User: How does a small protein grip a surface that mixes greasy side chains, charges and strand backbone? Hydrophobic groups favor burial, while polar groups need partners to repay the water they lose. The target here is the bacterial FKBP-type peptidyl-prolyl cis-trans isomerase SlyD, and the binder is a 63-residue minibinder.

Target: MKSIKYNSTVLLNYSLKGNDNLFESTFDKEPIRITIGKSKMPQIIEASLYGLKRGDKKEYSFDSKEIFGKYDQDKVITTKRDLLKHYKNVESGDIIETFQDDKSCFVTVLEVSDKDIVIDMNHPLSDKNVKFRVEIIEIDDET

Starting binder: GRRKFLFLNKNDKDILYALEEDPDDPDLYKLWRLVKDKDGVFDYQDDPKIMTFEEGKEYIASQ

Modelled complex:
């Protein structure tokens, strides 16, 4: 039975939860296909896939620092509210998707005032207990 | 809505870049440069530069 190793191409479902709240999931959508060692998954999450086989179902718990590094207070910034003027009804607690280095990144709105907005550019899971659930559907026949 | 991508300058934490989709041309972006003022608030400094998304990323990376 083939097992996942560097450069394996794998079809899988996964979900990420922070403090038991669902953040992201493919289980009710389409599975994703990734190449191990070359994917956009955080390195420690990708490492958890090594040795798994077709049909394996696993759940892993991580401290967020293991995935995203320590929470960085310098990424909490105050800027002009009109930076987000094209986002309708921006409110405290909103998570806005942005983009950095060809990866989806997220910005959390912490406070909104008349002129200014406080945003958190850390990953939304940065200060949470993270649960990674994965289901291996197929490992492609590749060298 | 129009997407806006935020980049905090790694070499100078007082500088923030925003790439904003150009409403007149979907292949182009406005590159805004914001600088932290005396009150600690990032505020726009200049008129935006117009470029493609990839050009904007390259510009920001070179700063």
């Amino acid at each position: 039975m083939k097992s996942i190793k560097y450069n394996s191409t794998v079809l899988l479902n996964y979900s990420l939860k922070g403090n038991d709240n669902l953040f992201e999931s493919t289980f009710d959508k389409e599975p994703i296909r990734i190449t191990i060692g070359k994917s956009k998954m955080p390195q420690i999450i990708e490492a958890s896939l090594y040795g798994l086989k077709r049909g394996d179902k696993k759940e892993y718990s991580f401290d967020s620092k293991e995935i995203f590094g320590k929470y960085d207070q310098d990424k909490v910034i105050t800027t002009k509210r009109d930076l987000l003027k094209h986002y309708k009804n921006v409110e405290s607690g909103d998570i806005i998707e942005t983009f950095q280095d060809d990866k989806s990144c997220f910005v959390t709105v912490l406070e909104v005032s008349d002129k200014d907005i406080v945003i958190d550019m850390n990953h939304p899971l940065s200060d949470k207990n993270v649960k990674f659930r994965v289901e291996i559907i197929e490992i492609d026949d590749e060298t | 809505g129009r997407r806006k991508f935020l980049f905090l300058n790694k070499n100078d934490k007082d500088i923030l870049y925003a790439l904003e989709e150009d409403p007149d041309d979907p292949d182009l972006y406005k590159l805004w440069r914001l600088v932290k003022d005396k009150d600690g608030v990032f505020d726009y400094q200049d008129d935006p530069k117009i470029m493609t998304f990839e050009e904007g990323k390259e510009y920001i990376a070179s700063q």

Advisor: All the structures and outcomes here are computed predictions, with no laboratory measurement behind them. Each design is compared with the template, the best binder so far. Residues numbered above 63 belong to the target, and the rest to the binder.

User: Is K4Y/L16V harmful or helpful?

Advisor: Harmful, the prediction says. In the template's first strand, Lys4 lies against the target's Leu83 and hydrogen-bonds to its backbone, while Leu16 in the second strand meets Ile77 and Met121. The variant has no reliable pose, so neither replacement can be singled out.

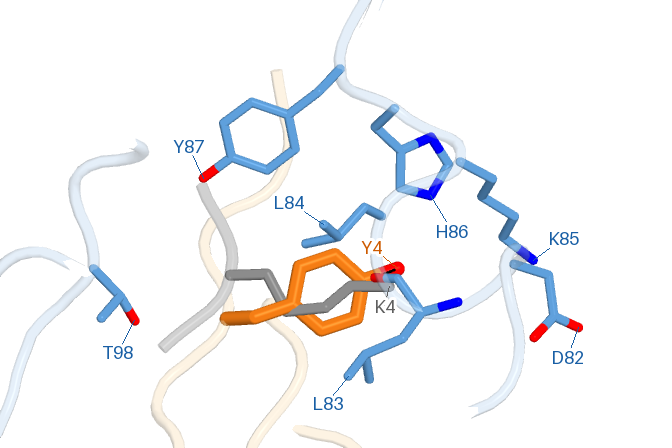
K4Y near the target's Leu83 and Thr98, with the old side chain gray, the new one orange and target residues blue. Only one of the repeated predictions is pictured each time, with dashes for its possible hydrogen bonds; the text counts only contacts that most of the models share.

User: Weaker or stronger: the binder with G1P/Y44F?

Advisor: Stronger, as modelled, and this becomes the template. Phe44, in the fourth strand, keeps tyrosine's contacts with Lys80 and Leu83 and adds Asp82, though Val41 loses Asp116. Pro1 finds no steady partner. Shedding the hydroxyl may ease packing, or proline may stiffen the terminus.

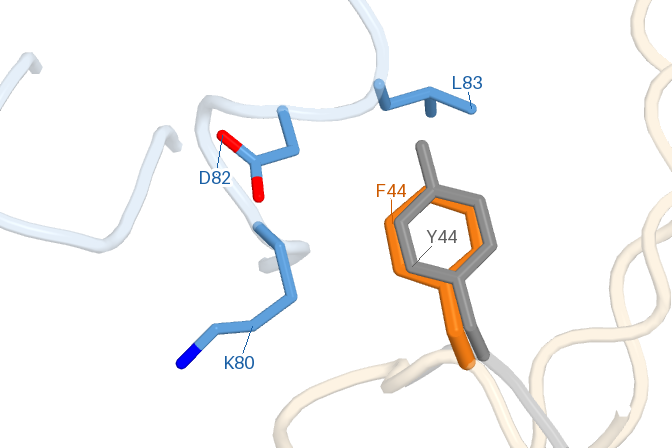
Y44F beside the target's Lys80, Asp82 and Leu83.

User: Suppose someone swapped in V41N/F42Y. Would that be an upgrade for binding?

Advisor: No, a large predicted downgrade, with no dependable pose. Val41 normally rests on Thr78 and Thr79. Phe42 covers Ile77 and Thr79, and its backbone pairs with that target strand. Both replacements add polarity, which may suit this close packing poorly.

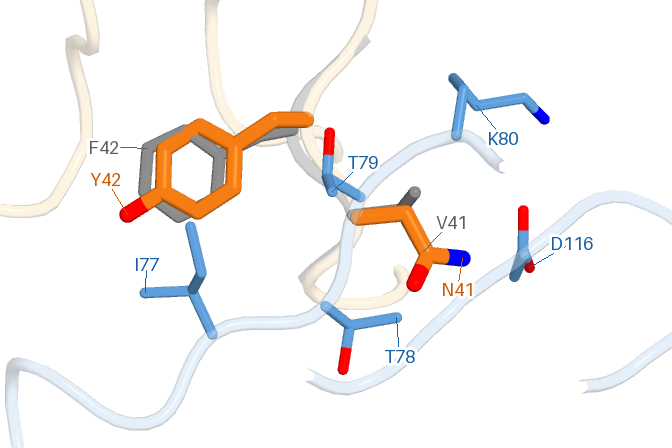
V41N/F42Y laid onto the template's pose, by the target's Ile77, Thr78 and Thr79.

User: What happens to binding in the L6I/L34A variant?

Advisor: It is expected to fall sharply. Both leucines sit in strands and touch the target's Leu83, and Leu6 also reaches Met121. No convincing pose remains. Branching nearer the backbone at one position and shortening the other could leave Leu83 poorly covered.

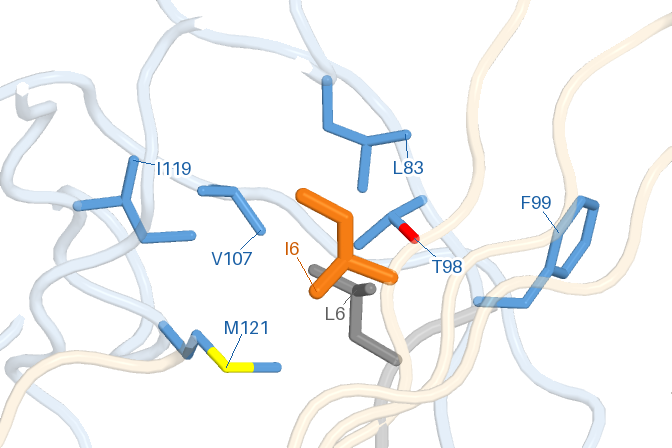
L6I near the target's Leu83, Phe99 and Met121.

User: Is L6Y/E54D harmful or helpful?

Advisor: Harmful in the model. Tyr6 gives up Leu83, Met121 and a backbone bond with Phe99, instead touching Gln100 and hydrogen-bonding to Asp101. Position 54, in the helix, has no steady contact either way. The polar gain probably fails to repay the lost hydrophobic packing.

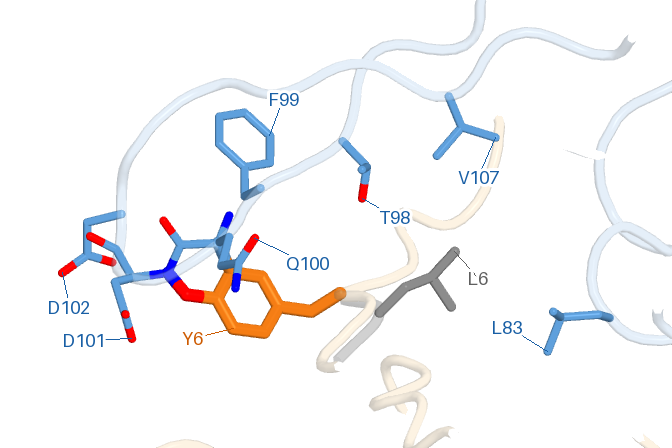
L6Y with the target's Leu83, Gln100 and Asp101.

User: Weaker or stronger: the binder with D22N/F42L?

Advisor: Weaker, by prediction. Leu42 keeps phenylalanine's packing partners and backbone bonds, Val41 regains Asp116, and loop position 22 stays clear of the target. The contacts don't explain the decline.

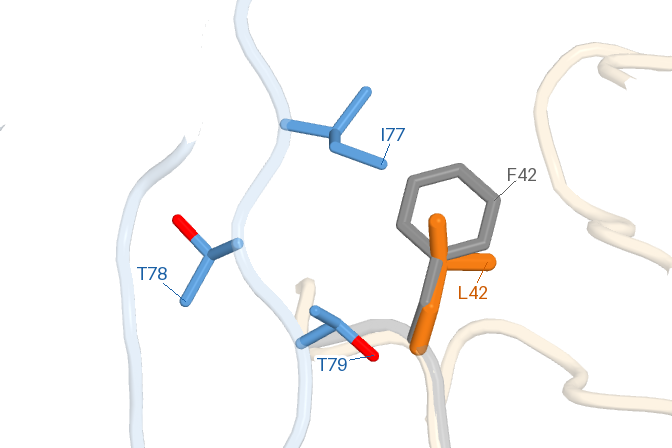
F42L beside the target's Ile77, Thr78 and Thr79.

User: Would swapping in F44H/F53L be an upgrade?

Advisor: No, a computed downgrade. His44 loses Lys80 and only grazes Asp82 and Leu83, although Val41 picks up Lys80. In the helix, Leu53 loses a faint contact with Asp102. Histidine's smaller, more polar ring may cover this patch less well.

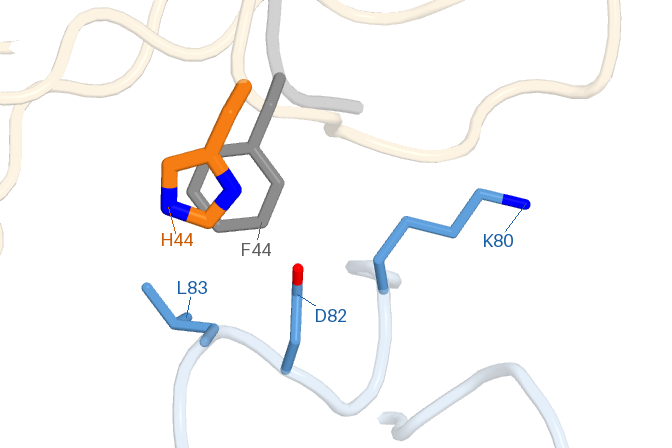
F44H by the target's Lys80, Asp82 and Leu83.

User: What happens to binding with L16F/F44W?

Advisor: It is predicted to drop steeply. Phe16 keeps Ile77 but loses Met121, Trp44 keeps Asp82 and Leu83 but loses Lys80, and Leu34 leaves Leu83. Larger side chains thus reach fewer partners, suggesting a poor fit.

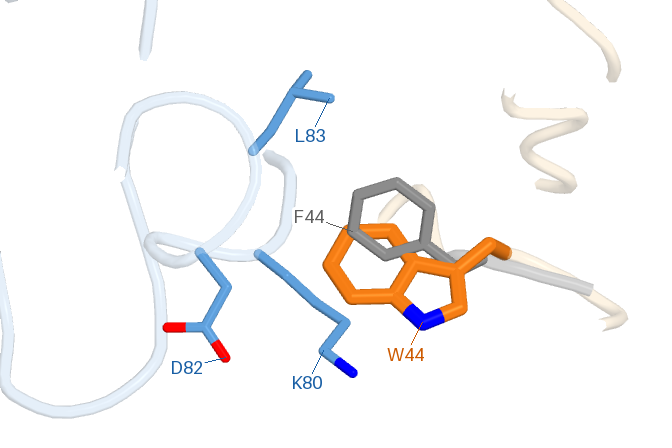
F44W by the target's Lys80, Asp82 and Leu83.

User: Is A18E/E20D harmful or helpful?

Advisor: Very harmful, in the prediction. In the second strand, Asp20 preserves glutamate's hydrogen bond to His86. Glu18 presses on Leu83, which alanine only brushed, and Leu34 loses that contact. A carboxylate against a greasy side chain may be costly.

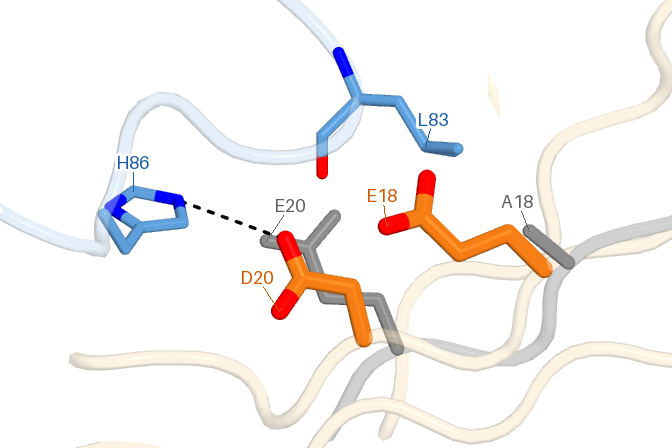
A18E/E20D near the target's Leu83 and His86.

User: Weaker or stronger with R2H/D43L?

Advisor: Much weaker, as computed. His2, in the opening loop, still touches His86 but lacks arginine's hydrogen bond. Leu43 still touches Lys80 but removes a negative charge beside it. Leu34 also loses Leu83 and Phe44 loses Lys80, so the cause may be a wider loosening.

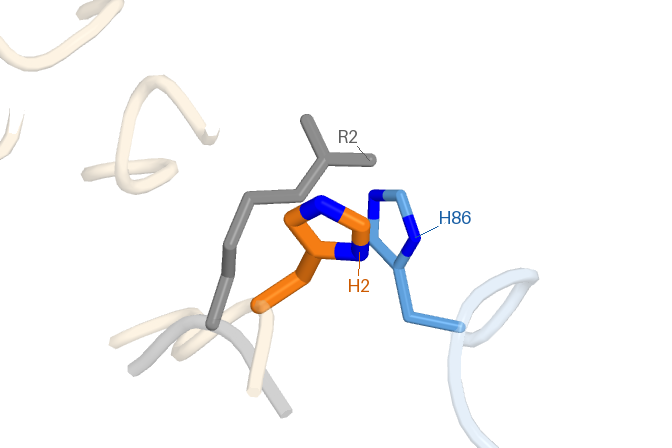
R2H beside the target's His86.

User: Suppose someone swapped in R2P/K13R. An upgrade?

Advisor: Yes, a predicted upgrade, and the new template. Pro2 rests on His86 without arginine's hydrogen bond, so that bond looks dispensable. Arg13, in a loop, keeps lysine's salt bridges to Asp72 and Asp74. Pro1 now reaches His86, and Lys57 pairs with Asp101. A stiffer terminus or arginine's broad charged group could be responsible.

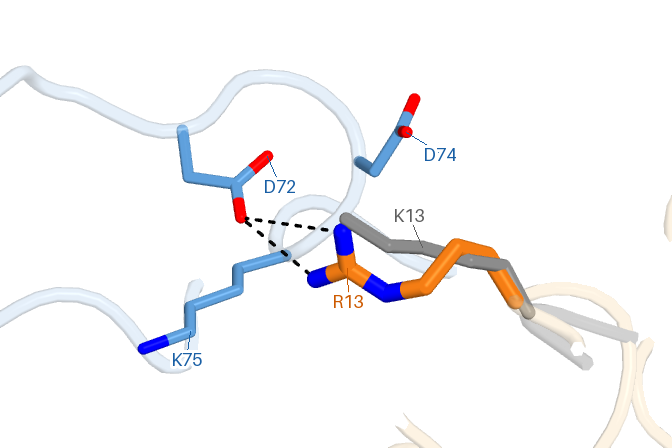
K13R with the target's Asp72, Asp74 and Lys75.

User: What happens to binding in the K4Y/F42E variant?

Advisor: The model expects a severe fall and settles on no pose. Tyrosine removes the amine suited to bonding with Leu83's backbone, and glutamate puts charge where Phe42 covered Ile77. Either could hurt.

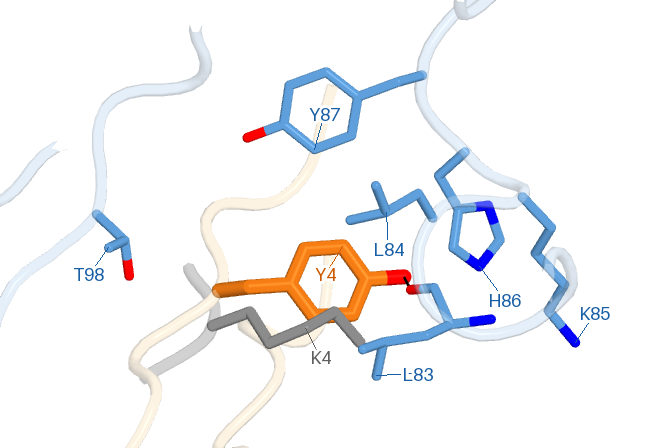
K4Y near the target's Leu83, His86 and Thr98.

User: Is E20R/D43S harmful or helpful?

Advisor: Predicted to be very harmful, with no trustworthy pose. Glu20 bonded to His86, and Asp43 lay against Lys80. Reversing one negative charge and removing another may be unfavorable beside the target's lysines.

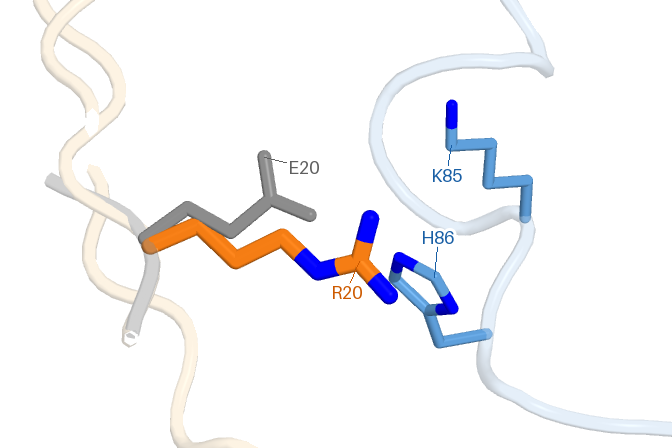
E20R laid onto the template's pose, near the target's Lys85 and His86.

User: Weaker or stronger: the binder with L8H/E20F?

Advisor: Far weaker, as modelled. In the first strand, His8 leaves Asp74 and Lys75 for Met121. Phe20 trades the His86 hydrogen bond for packing on Leu83, Leu84 and Tyr87, while both prolines lose their target contacts. The new ring may displace the binder's terminus.

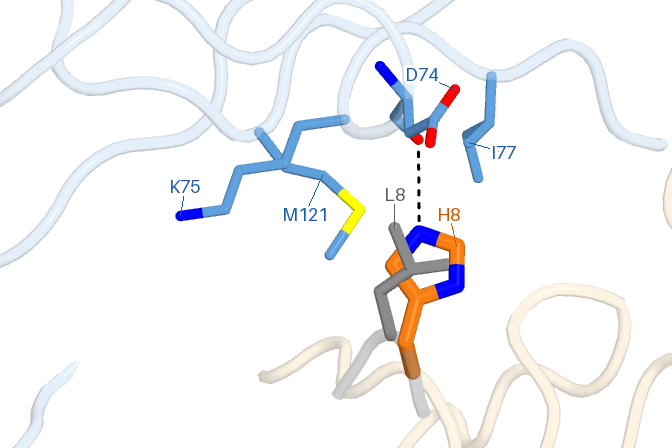
L8H among the target's Asp74, Lys75 and Met121.

User: Would P2A/L34H be an upgrade?

Advisor: No, a major downgrade by prediction. Ala2 scarcely reaches His86, and His34 scarcely reaches Leu83. Pro1 loses His86 and Tyr87, Phe44 loses Lys80, and Glu54 nears the like-charged Asp102. Lost packing probably outweighs the contacts that Lys4 and Val41 gain.

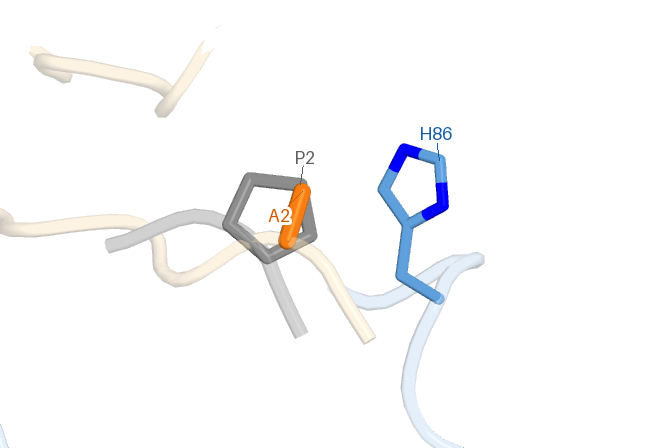
P2A beside the target's His86.

User: What happens to binding with L8V/G40A?

Advisor: It likely goes down, the model says. Val8 loses Asp74 and Lys75 and just brushes Met121, while Ala40, like glycine, skims Thr78. The binder shifts, with Arg3 and Phe5 taking over from the prolines at His86 and Tyr87. Leucine's reach may help hold the original pose.

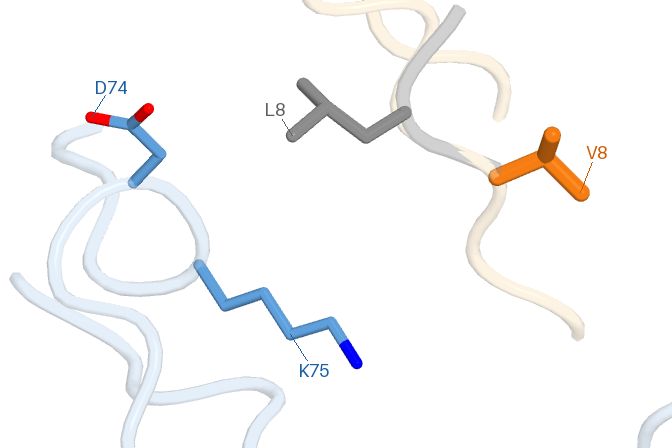
L8V near the target's Asp74 and Lys75.

User: Is P1F/F42V harmful or helpful?

Advisor: Harmful, as computed. Phe1 keeps proline's partners, His86 and Tyr87. Val42 retains Thr79 but loses Ile77 and the backbone bond to Lys80. Leu6 and Phe7 gain contacts, while the salt bridges from Arg13 to Asp74 and Lys57 to Asp101 disappear. Valine may be too short here.

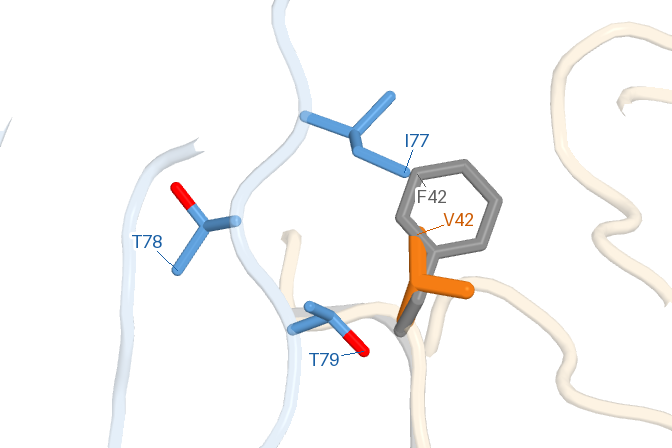
F42V by the target's Ile77, Thr78 and Thr79.

User: Weaker or stronger with F5K/L16R?

Advisor: Much weaker in the prediction, which offers no firm pose. Phe5, in the first strand, lay on Phe99 and Gln100, and Leu16 on Ile77 and Met121. Both replacements bring charge to largely hydrophobic contacts, where shedding water is probably expensive.

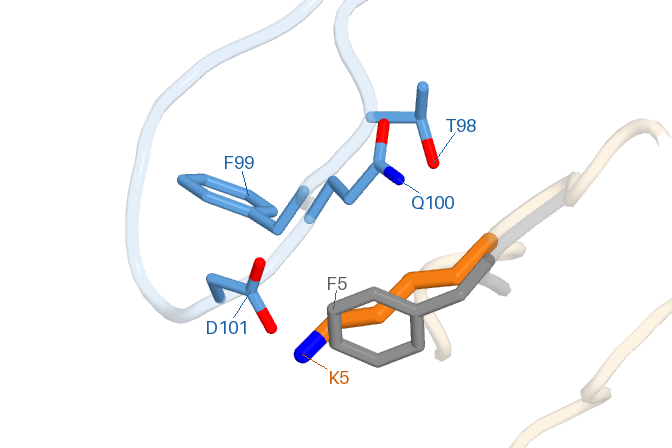
F5K near the target's Phe99, Gln100 and Asp101.

User: Suppose someone swapped in F7M/E54D. Would that be an upgrade?

Advisor: Yes, a modelled upgrade, and it becomes the template. Phe7, in the first strand, only grazed Met121, and neither Met7 nor Asp54 has a steady contact. Arg3 replaces Lys57 as Asp101's salt-bridge partner, and Lys4 gains backbone bonding with Thr98, while Leu16 loses Ile77 and Glu20 loses its His86 bond. Any benefit seems indirect.

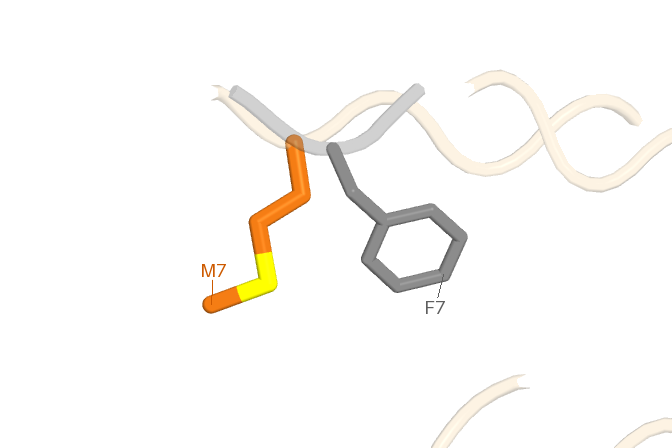
F7M, with no target residue close enough to be drawn.

User: Which design is best overall?

Advisor: That one, carrying G1P/R2P/F7M/K13R/Y44F/E54D. It is predicted to bind far better than the start, with a confidently modelled interface.

Final binder: PPRKFLMLNKNDRDILYALEEDPDDPDLYKLWRLVKDKDGVFDFQDDPKIMTFDEGKEYIASQ

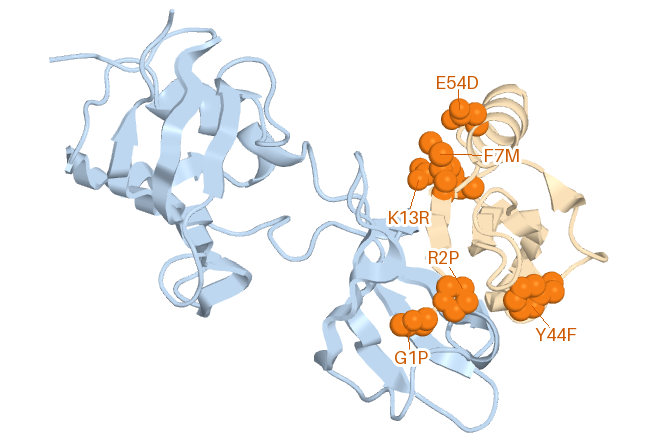
The whole final complex, with the target pale blue, the binder pale orange and side chains that differ from the start as orange spheres.

User: What does this target want from a binder?

Advisor: The predictions favor backbone pairing at two places, binder Phe42 with target Thr78 and Lys4 with Thr98, surrounded by well-fitted hydrophobic side chains. These are phenylalanine at 42 for Ile77, at 44 for Lys80 and Leu83, and at 5 for Phe99, plus Val41 on Thr78 and Thr79. Leucine suits position 6 against Leu83, 8 against Asp74 and Lys75, and 16 against Met121.

Around that core, they favor prolines at 1 and 2 on His86, Lys4 bonding to Leu83's backbone, Arg13 facing Asp72 and Asp74, Arg3 facing Asp101, and Asp43 beside Lys80. They disfavor adding charge or polarity to the hydrophobic contacts, resizing those side chains, and replacing Leu34 or Glu20. Because replacements came in pairs, each single-position preference remains an inference.